Q: What surface does the nanobody cover on its target, the DUF1330 domain-containing protein from Vibrio aestuarianus?
Target: MYEFLVGLEVSNDEVYSDYRSAMKPILKSFGGSFGFDFVVSEVLLSEVDDPINRVFTIRFPSQTAAEAFFSDSEYLKIKAQYFDASVSHTTIISSYEKAT
Starting nanobody: EVQLVESGGGLVQPGGSLRLSCAASGRTLSTYSMAWFRQAPGQEREFVAGISKVGGELLYADSVRGRFTNSRDNSKNTLYLQMNSLRAEDTAVYYCAASSRTLVDGEWLAFWFDYWGQGTLVTVSS

Folding the sequences together gives this model.
């Protein structure tokens, strides 16, 4: 499994919820899933200046599967419609191989 | 929105040095996480060196650590890769890349990068 730890600055909760609903079936078709998903009440310490109010892990069978998902044409339409309108910043905190 | 143009590639002998430049236009480099990638014939594109937009943290692939130095000159809107002690296995097309995302730790994967230069060829040969 290949996993990303991601922080977001979500600017519109309703539109972001629409993004999650639309992208989940596509994510599943690439073998992907979420592991943890948190709304952040307060940032106590951060290595970066960018705001983070949502944190999640997202994982794939392989790095190749992740690349295929993030470049998929249907996913990119959903991202353009919902994600780009609801997320002002994305921080990729880390990525790693995860034992299954 | 940002356009990236690499220069400085060429033919060099083993043990030699080159400095690559990546000139940016359209947007300032300080708004991006920046990286150098390279691709040898028949190989996949690999990460070489990265610099974070926020902390200026410098990341290097193990194969180049101690030999290559990545740096950013915001006044010239230019990213540099100083390559010393070059080896035959450093022969590749070198690409400059930019991401609007903040990249912190882990592997800096090519698909996180939205903008790419055309590449500059570095050949290390006797």
């Amino acid at each position: 499994m290949y996993e990303f730890l991601v922080g977001l600055e979500v600017s519109n909760d309703e539109v972001y919820s629409d993004y999650r609903s639309a992208m989940k079936p596509i994510l599943k078709s690439f073998g992907g899933s979420f592991g943890f998903d948190f709304v952040v009440s307060e940032v106590l310490l951060s290595e970066v200046d960018d705001p983070i109010n949502r944190v999640f892990t997202i994982r794939f069978p392989s790095q190749t599967a992740a690349e295929a998902f993030f470049s998929d044409s249907e996913y990119l339409k959903i991202k353009a419609q919902y994600f780009d309108a609801s997320v002002s910043h994305t921080t990729i905190i880390s990525s790693y191989e995860k034992a299954t | 929105e940002v356009q990236l143009v690499e220069s400085g590639g060429g033919l060099v002998q083993p043990g030699g040095s080159l400095r690559l430049s990546c000139a940016a236009s359209g947007r300032t480099l300080s708004t991006y996480s920046m990286a150098w990638f390279r691709q040898a014939p028949g190989q996949e594109r690999e990460f070489v060196a990265g610099i974070s937009k926020v902390g200026g943290e410098l990341l290097y692939a193990d194969s180049v650590r101690g030999r290559f130095t990545n740096s950013r000159d915001n006044s010239k809107n230019t990213l540099y890769l100083q390559m010393n002690s070059l080896r035959a296995e450093d022969t590749a097309v070198y690409y400059c890349a930019a991401s609007s995302r903040t990249l912190v730790d882990g592997e800096w994967l090519a698909f996180w990068f939205d903008y790419w230069g055309q590449g500059t060829l570095v050949t290390v040969s006797s």

A: It covers target strands bearing Y2, F4 and H89 through S95, a helical face spanning Q63 to S71, and a loop with E47, V48 and D50. Numbering is sequential along each chain, with no antibody scheme. All structures and effects on binding here are computed, and none is measured.

Q: The starting design is the current lead. What does F to L at position 111, in CDR3, do?

A: Predicted binding is essentially unchanged. F111 rests against target F4, A66, E67 and F70, while leucine keeps only E67 and F70. The ring seems dispensable, but the mutation is not retained.

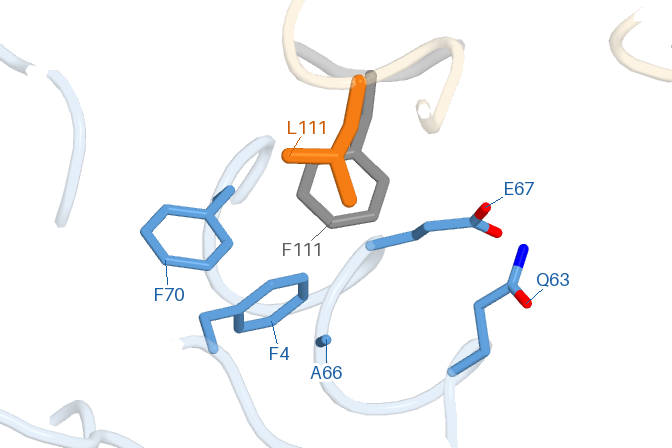
F to L at position 111 near target F4 and F70, with the old side chain gray, the new one orange and target residues blue. The close-ups each come from a single predicted structure, whose polar contacts are dashed; some don't hold up in repeat predictions, and the text doesn't count them.

Q: And R to K at position 101, also in CDR3, with F to H at position 111?

A: This mutant is expected to be a weaker binder. Lysine keeps target T90 but loses I92, and the more polar histidine touches only F70 and S71. Either loss could be responsible.

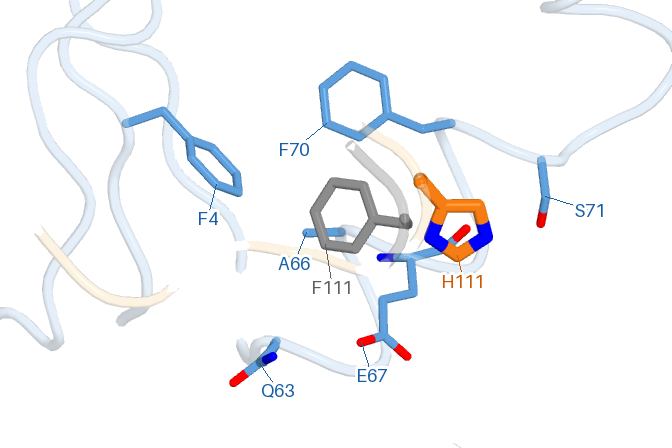
F to H at position 111, with target F4, F70 and S71.

Q: What about L to Y at position 109 of CDR3?

A: The computed effect is neutral. Tyrosine keeps leucine's contacts with target Y2, F4 and Q63 and adds S95. Binder E107 trades its hydrogen bond to Y2 for a backbone one with S95, so gains and losses may cancel.

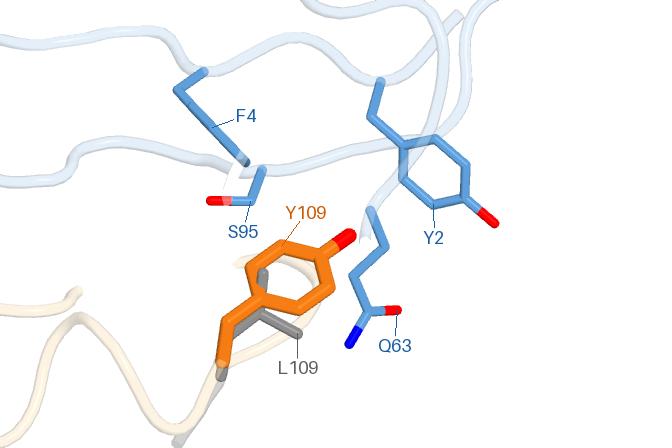
L to Y at position 109, with target Y2, F4, Q63 and S95.

Q: How does G to D at position 106 fare with F to A at position 111?

A: The pair is computed to be unfavorable. G106 grazes target S94 and S95, whereas aspartate finds no lasting partner, and binder D105 loses its backbone bond to I93. A111 gives up F4 and A66, keeps F70 and bonds to E67 through its backbone. This mutant alone cannot apportion the blame.

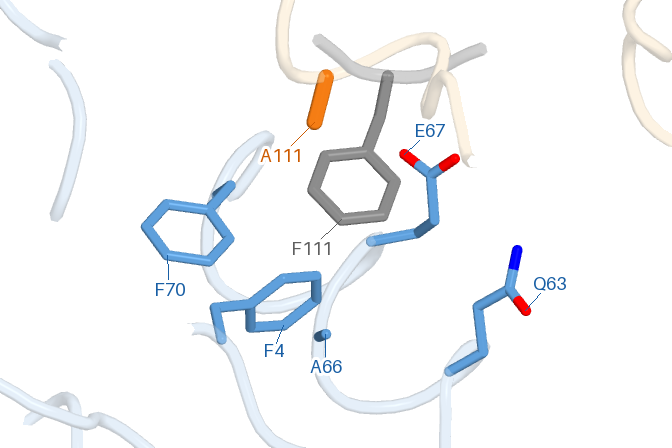
F to A at position 111, with target F4, E67 and F70.

Q: Take D to N at position 105 with L to Y at position 109.

A: No real change in binding is predicted. Asparagine preserves the backbone bond to target I93 and adds contact with S94, while Y109 reaches S95 but leaves Y2. The charge at 105 appears unnecessary.

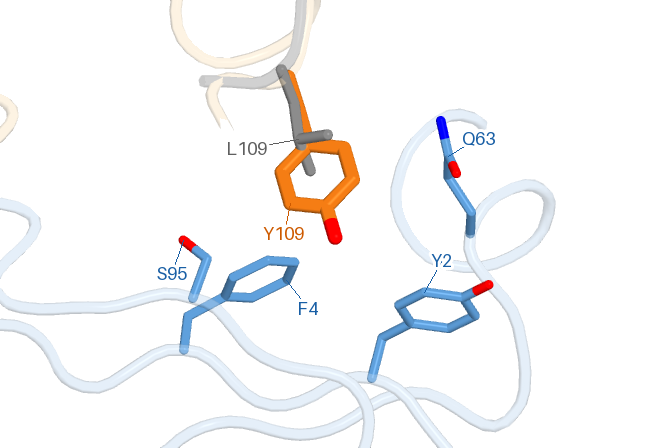
L to Y at position 109, near target F4, Q63 and S95.

Q: What follows from T to V at position 102 of CDR3?

A: It is predicted to diminish binding sharply, and no reliable bound arrangement emerges. T102 touches target V48 and T91, pairs its backbone with T90 and I92, and hydrogen-bonds to D50 and H89. Valine has a similar shape but no hydroxyl, which suggests those polar bonds anchor the loop.

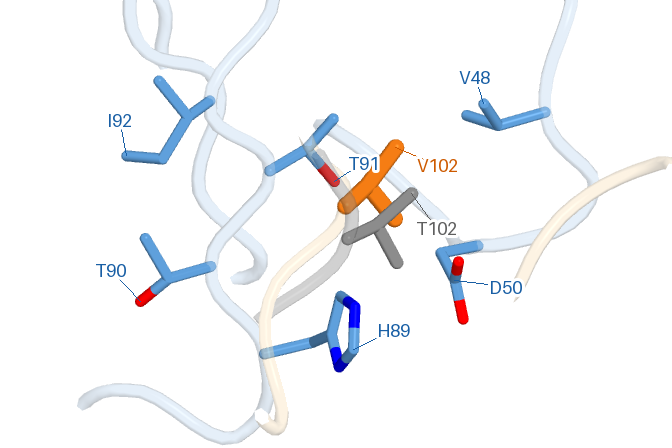
T to V at position 102, overlaid on the earlier pose beside target D50 and H89.

Q: And D to P at position 105 with G to Y at position 106?

A: This is a far poorer predicted binder. The backbone bond to target I93 disappears, and neither new residue holds on to the target. Proline lacks an amide hydrogen and tyrosine lacks glycine's flexibility, so either could distort the loop.

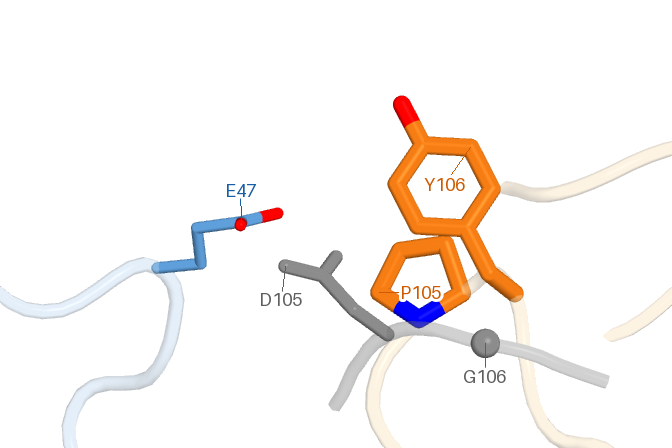
D to P at position 105 and G to Y at position 106 with target E47, the old binder overlaid on the new pose.

Q: What does F to Y at position 111 do?

A: The mutation is computed to be unfavorable. Of phenylalanine's partners, only target F70 remains. The added hydroxyl may fit poorly between F4 and the helix, displacing the ring.

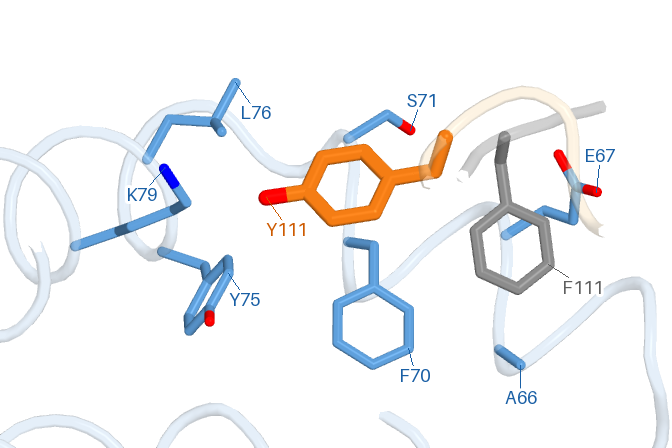
F to Y at position 111, with target F70, Y75, L76 and K79.

Q: How about V to I at position 54, in CDR2?

A: Expected binding stays about level. Valine lies against target V48, while isoleucine merely brushes E47, so this contact probably contributes little.

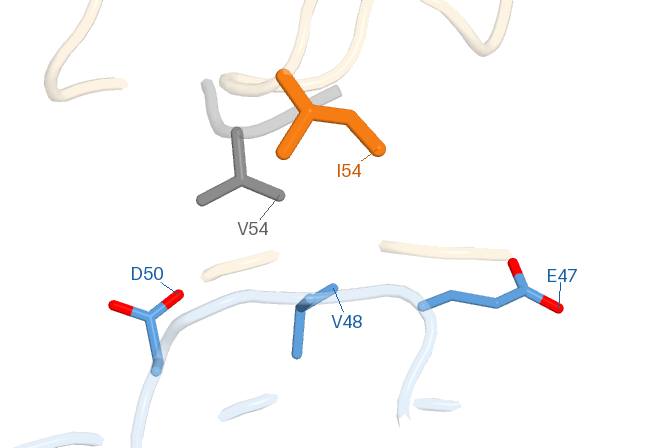
V to I at position 54, with target E47, V48 and D50.

Q: What about F to A at position 111 alone?

A: It is predicted to boost binding, and this mutant becomes the current lead. Alanine keeps target F70 and forms a backbone bond to E67, while binder L109 gains A66, E67 and F70. Removing the ring seems to let the loop settle against the helix. This also implicates aspartate 106 in the earlier pairing.

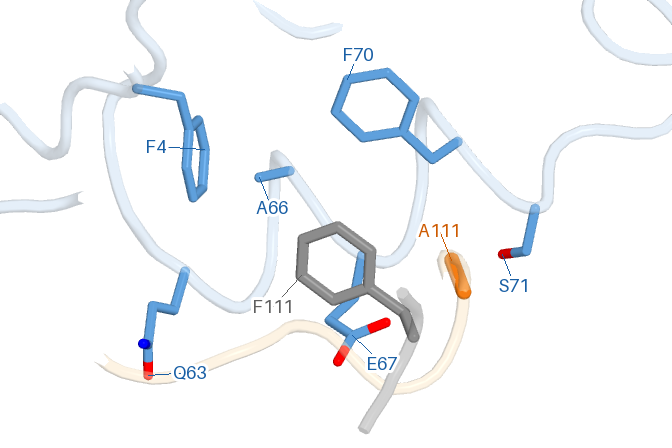
F to A at position 111, beside target A66, E67 and F70.

Q: From there, what of D to T at position 105 with L to F at position 109?

A: The result is a poorer predicted binder. Threonine keeps target S94 but loses the backbone bond to I93, and phenylalanine gains Y2 at the expense of F70. Binder A110 and A111 also lose their backbone bonds to E67, suggesting a looser fit on the helix.

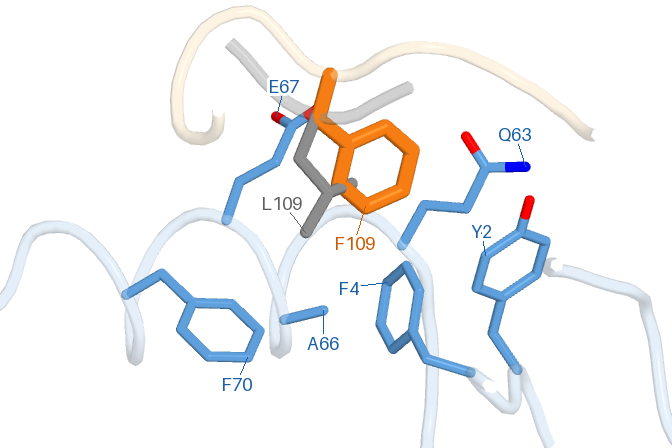
L to F at position 109, with target Y2, F4, E67 and F70.

Q: And L to N at position 109?

A: A much weaker binder is expected, with no trustworthy placement on the target. Leucine sits among target F4, Q63, A66, E67 and F70. This largely nonpolar patch probably offers little to repay burying an amide.

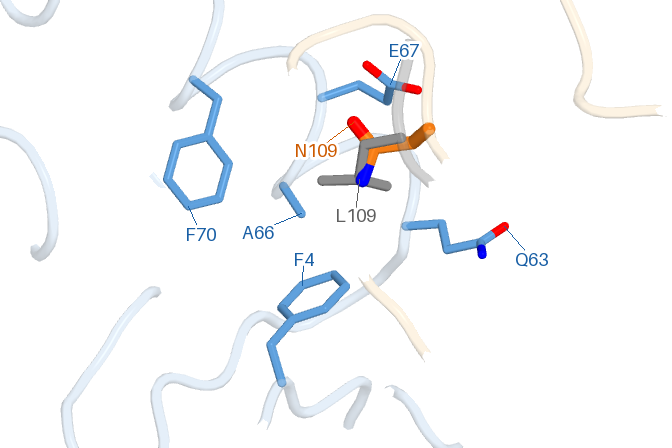
L to N at position 109, overlaid on the earlier pose near target F4, A66 and F70.

Q: What happens with R to L at position 101 and L to H at position 109?

A: Together they are predicted to diminish binding greatly. L101 still touches target T90. Histidine hydrogen-bonds to Y2 and Q63 but leaves A66, E67 and F70, and the loop's backbone bonds to E67 vanish. That retreat from the helix is a plausible cause, though neither mutation is isolated.

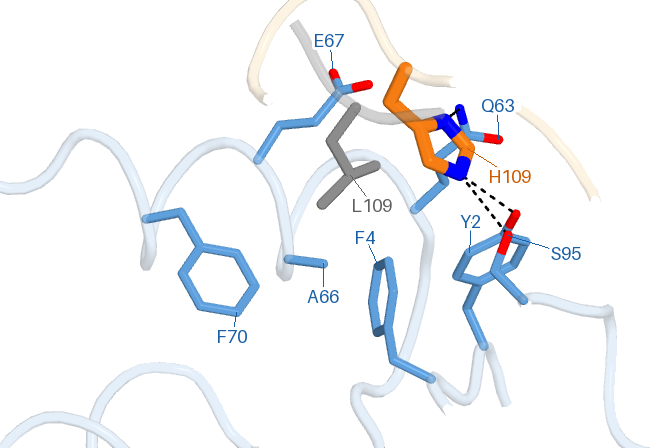
L to H at position 109, with target Y2, F4, Q63 and F70.

Q: What about L to F at position 109 by itself?

A: This is computed to be unfavorable. The ring picks up target Y2 but loses A66 and F70. Tyrosine is tolerated here alongside binder F111, but with A111, leucine's branched shape apparently suits the helix better than a flat ring.

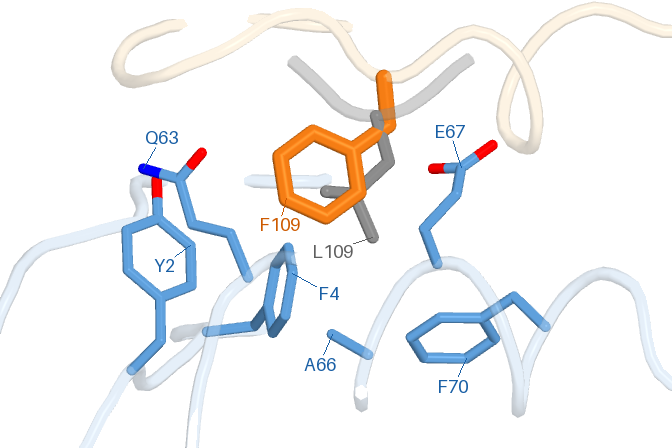
L to F at position 109, near target Y2, A66 and F70.

Q: How do R to I at position 101 and V to L at position 104 fare?

A: The mutant is expected to be a stronger binder and becomes the current lead. Isoleucine keeps target T90 and removes a positive charge near K79. Leucine retains the I93 contact and the backbone bond with I92, and also reaches V48. Less repulsion, fuller packing or both could account for the gain.

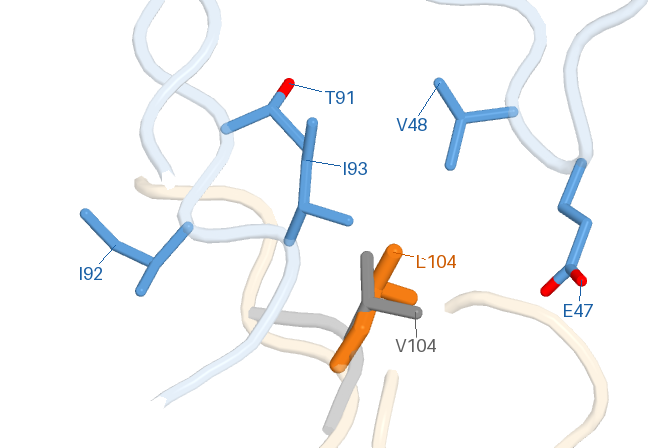
V to L at position 104, with target V48, I92 and I93.

Q: And G to E at position 106 with E to V at position 107?

A: Predicted binding hardly moves, so the current lead stands. E106 has no persistent partner. Valine keeps target Y2 and Q63 and adds F4, but loses the backbone bond to S95, perhaps an even trade.

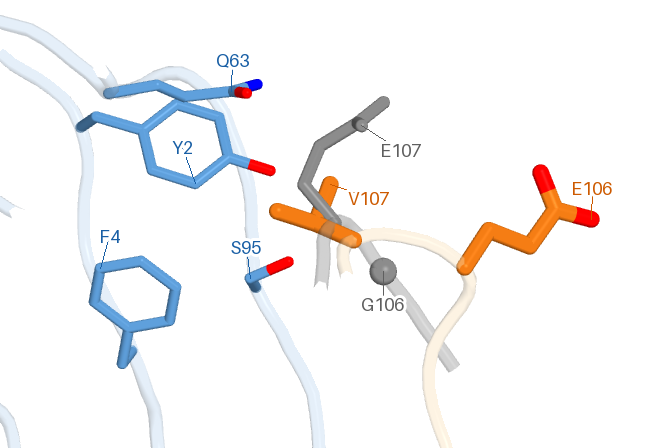
G to E at position 106 and E to V at position 107, with target Y2, F4, Q63 and S95.

Q: What does W to Y at position 112 of CDR3 do?

A: It makes a far poorer predicted binder. Tryptophan spans target F4, F70 and I92, whereas tyrosine misses F70. The larger ring system seems necessary to bridge strands and helix.

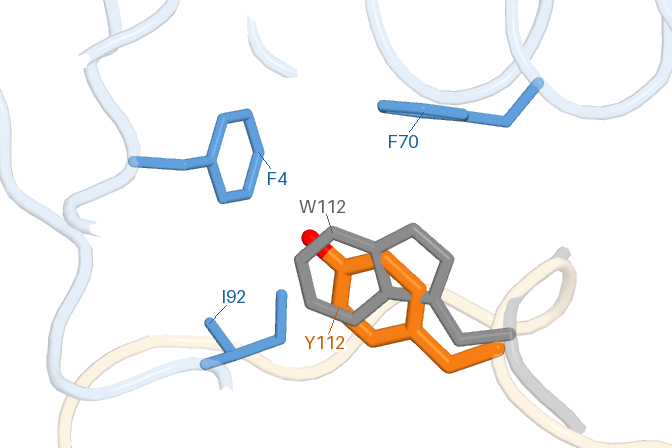
W to Y at position 112, with target F4, F70 and I92.

Q: And E to T at position 107?

A: This is predicted to boost binding, giving a new current lead. Threonine keeps the contacts with target Y2 and Q63 and the backbone bond to S95, and adds a hydrogen bond to Y2. Its short, hydroxyl-bearing side chain seems to suit this partly polar spot.

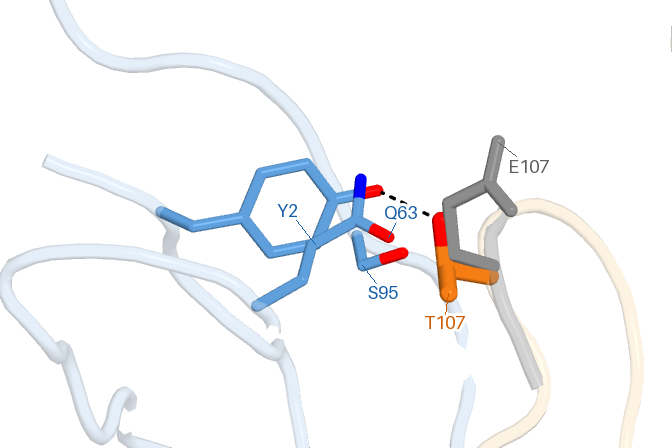
E to T at position 107, with target Y2, Q63 and S95.

Q: Which design comes out best overall?

A: That mutant does, carrying I101, L104, T107 and A111. It is expected to be a much stronger binder than the start, and its interface is modelled with confidence.
Final nanobody: EVQLVESGGGLVQPGGSLRLSCAASGRTLSTYSMAWFRQAPGQEREFVAGISKVGGELLYADSVRGRFTNSRDNSKNTLYLQMNSLRAEDTAVYYCAASSITLLDGTWLAAWFDYWGQGTLVTVSS

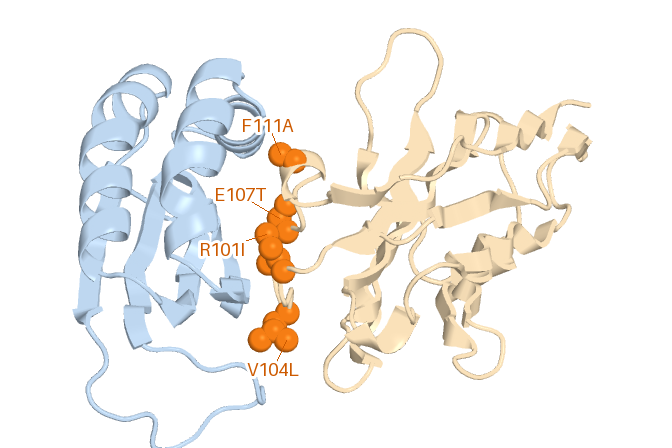
The final complex, with the target pale blue, the binder pale orange and side chains that differ from the start as orange spheres.

Q: What does this target want from a binder?

A: The predictions favor a CDR3 that pairs its backbone with target T90 and I92, with threonine at 102 bonding to D50 and H89. They favor leucine at 109 and tryptophan at 112 on the nonpolar patch around target F4 and F70, a small alanine at 111, and threonine at 107 beside target Y2. Aliphatic residues at 101 and 104 are favored as a pair, and binder K53 keeps its salt bridge to target D50.

They argue against losing the hydroxyl at 102, shrinking the ring at 112, tyrosine at 111, and polar or aromatic replacements at 109 once A111 is present. Aspartate at 106, or proline at 105 combined with tyrosine at 106, is also best avoided.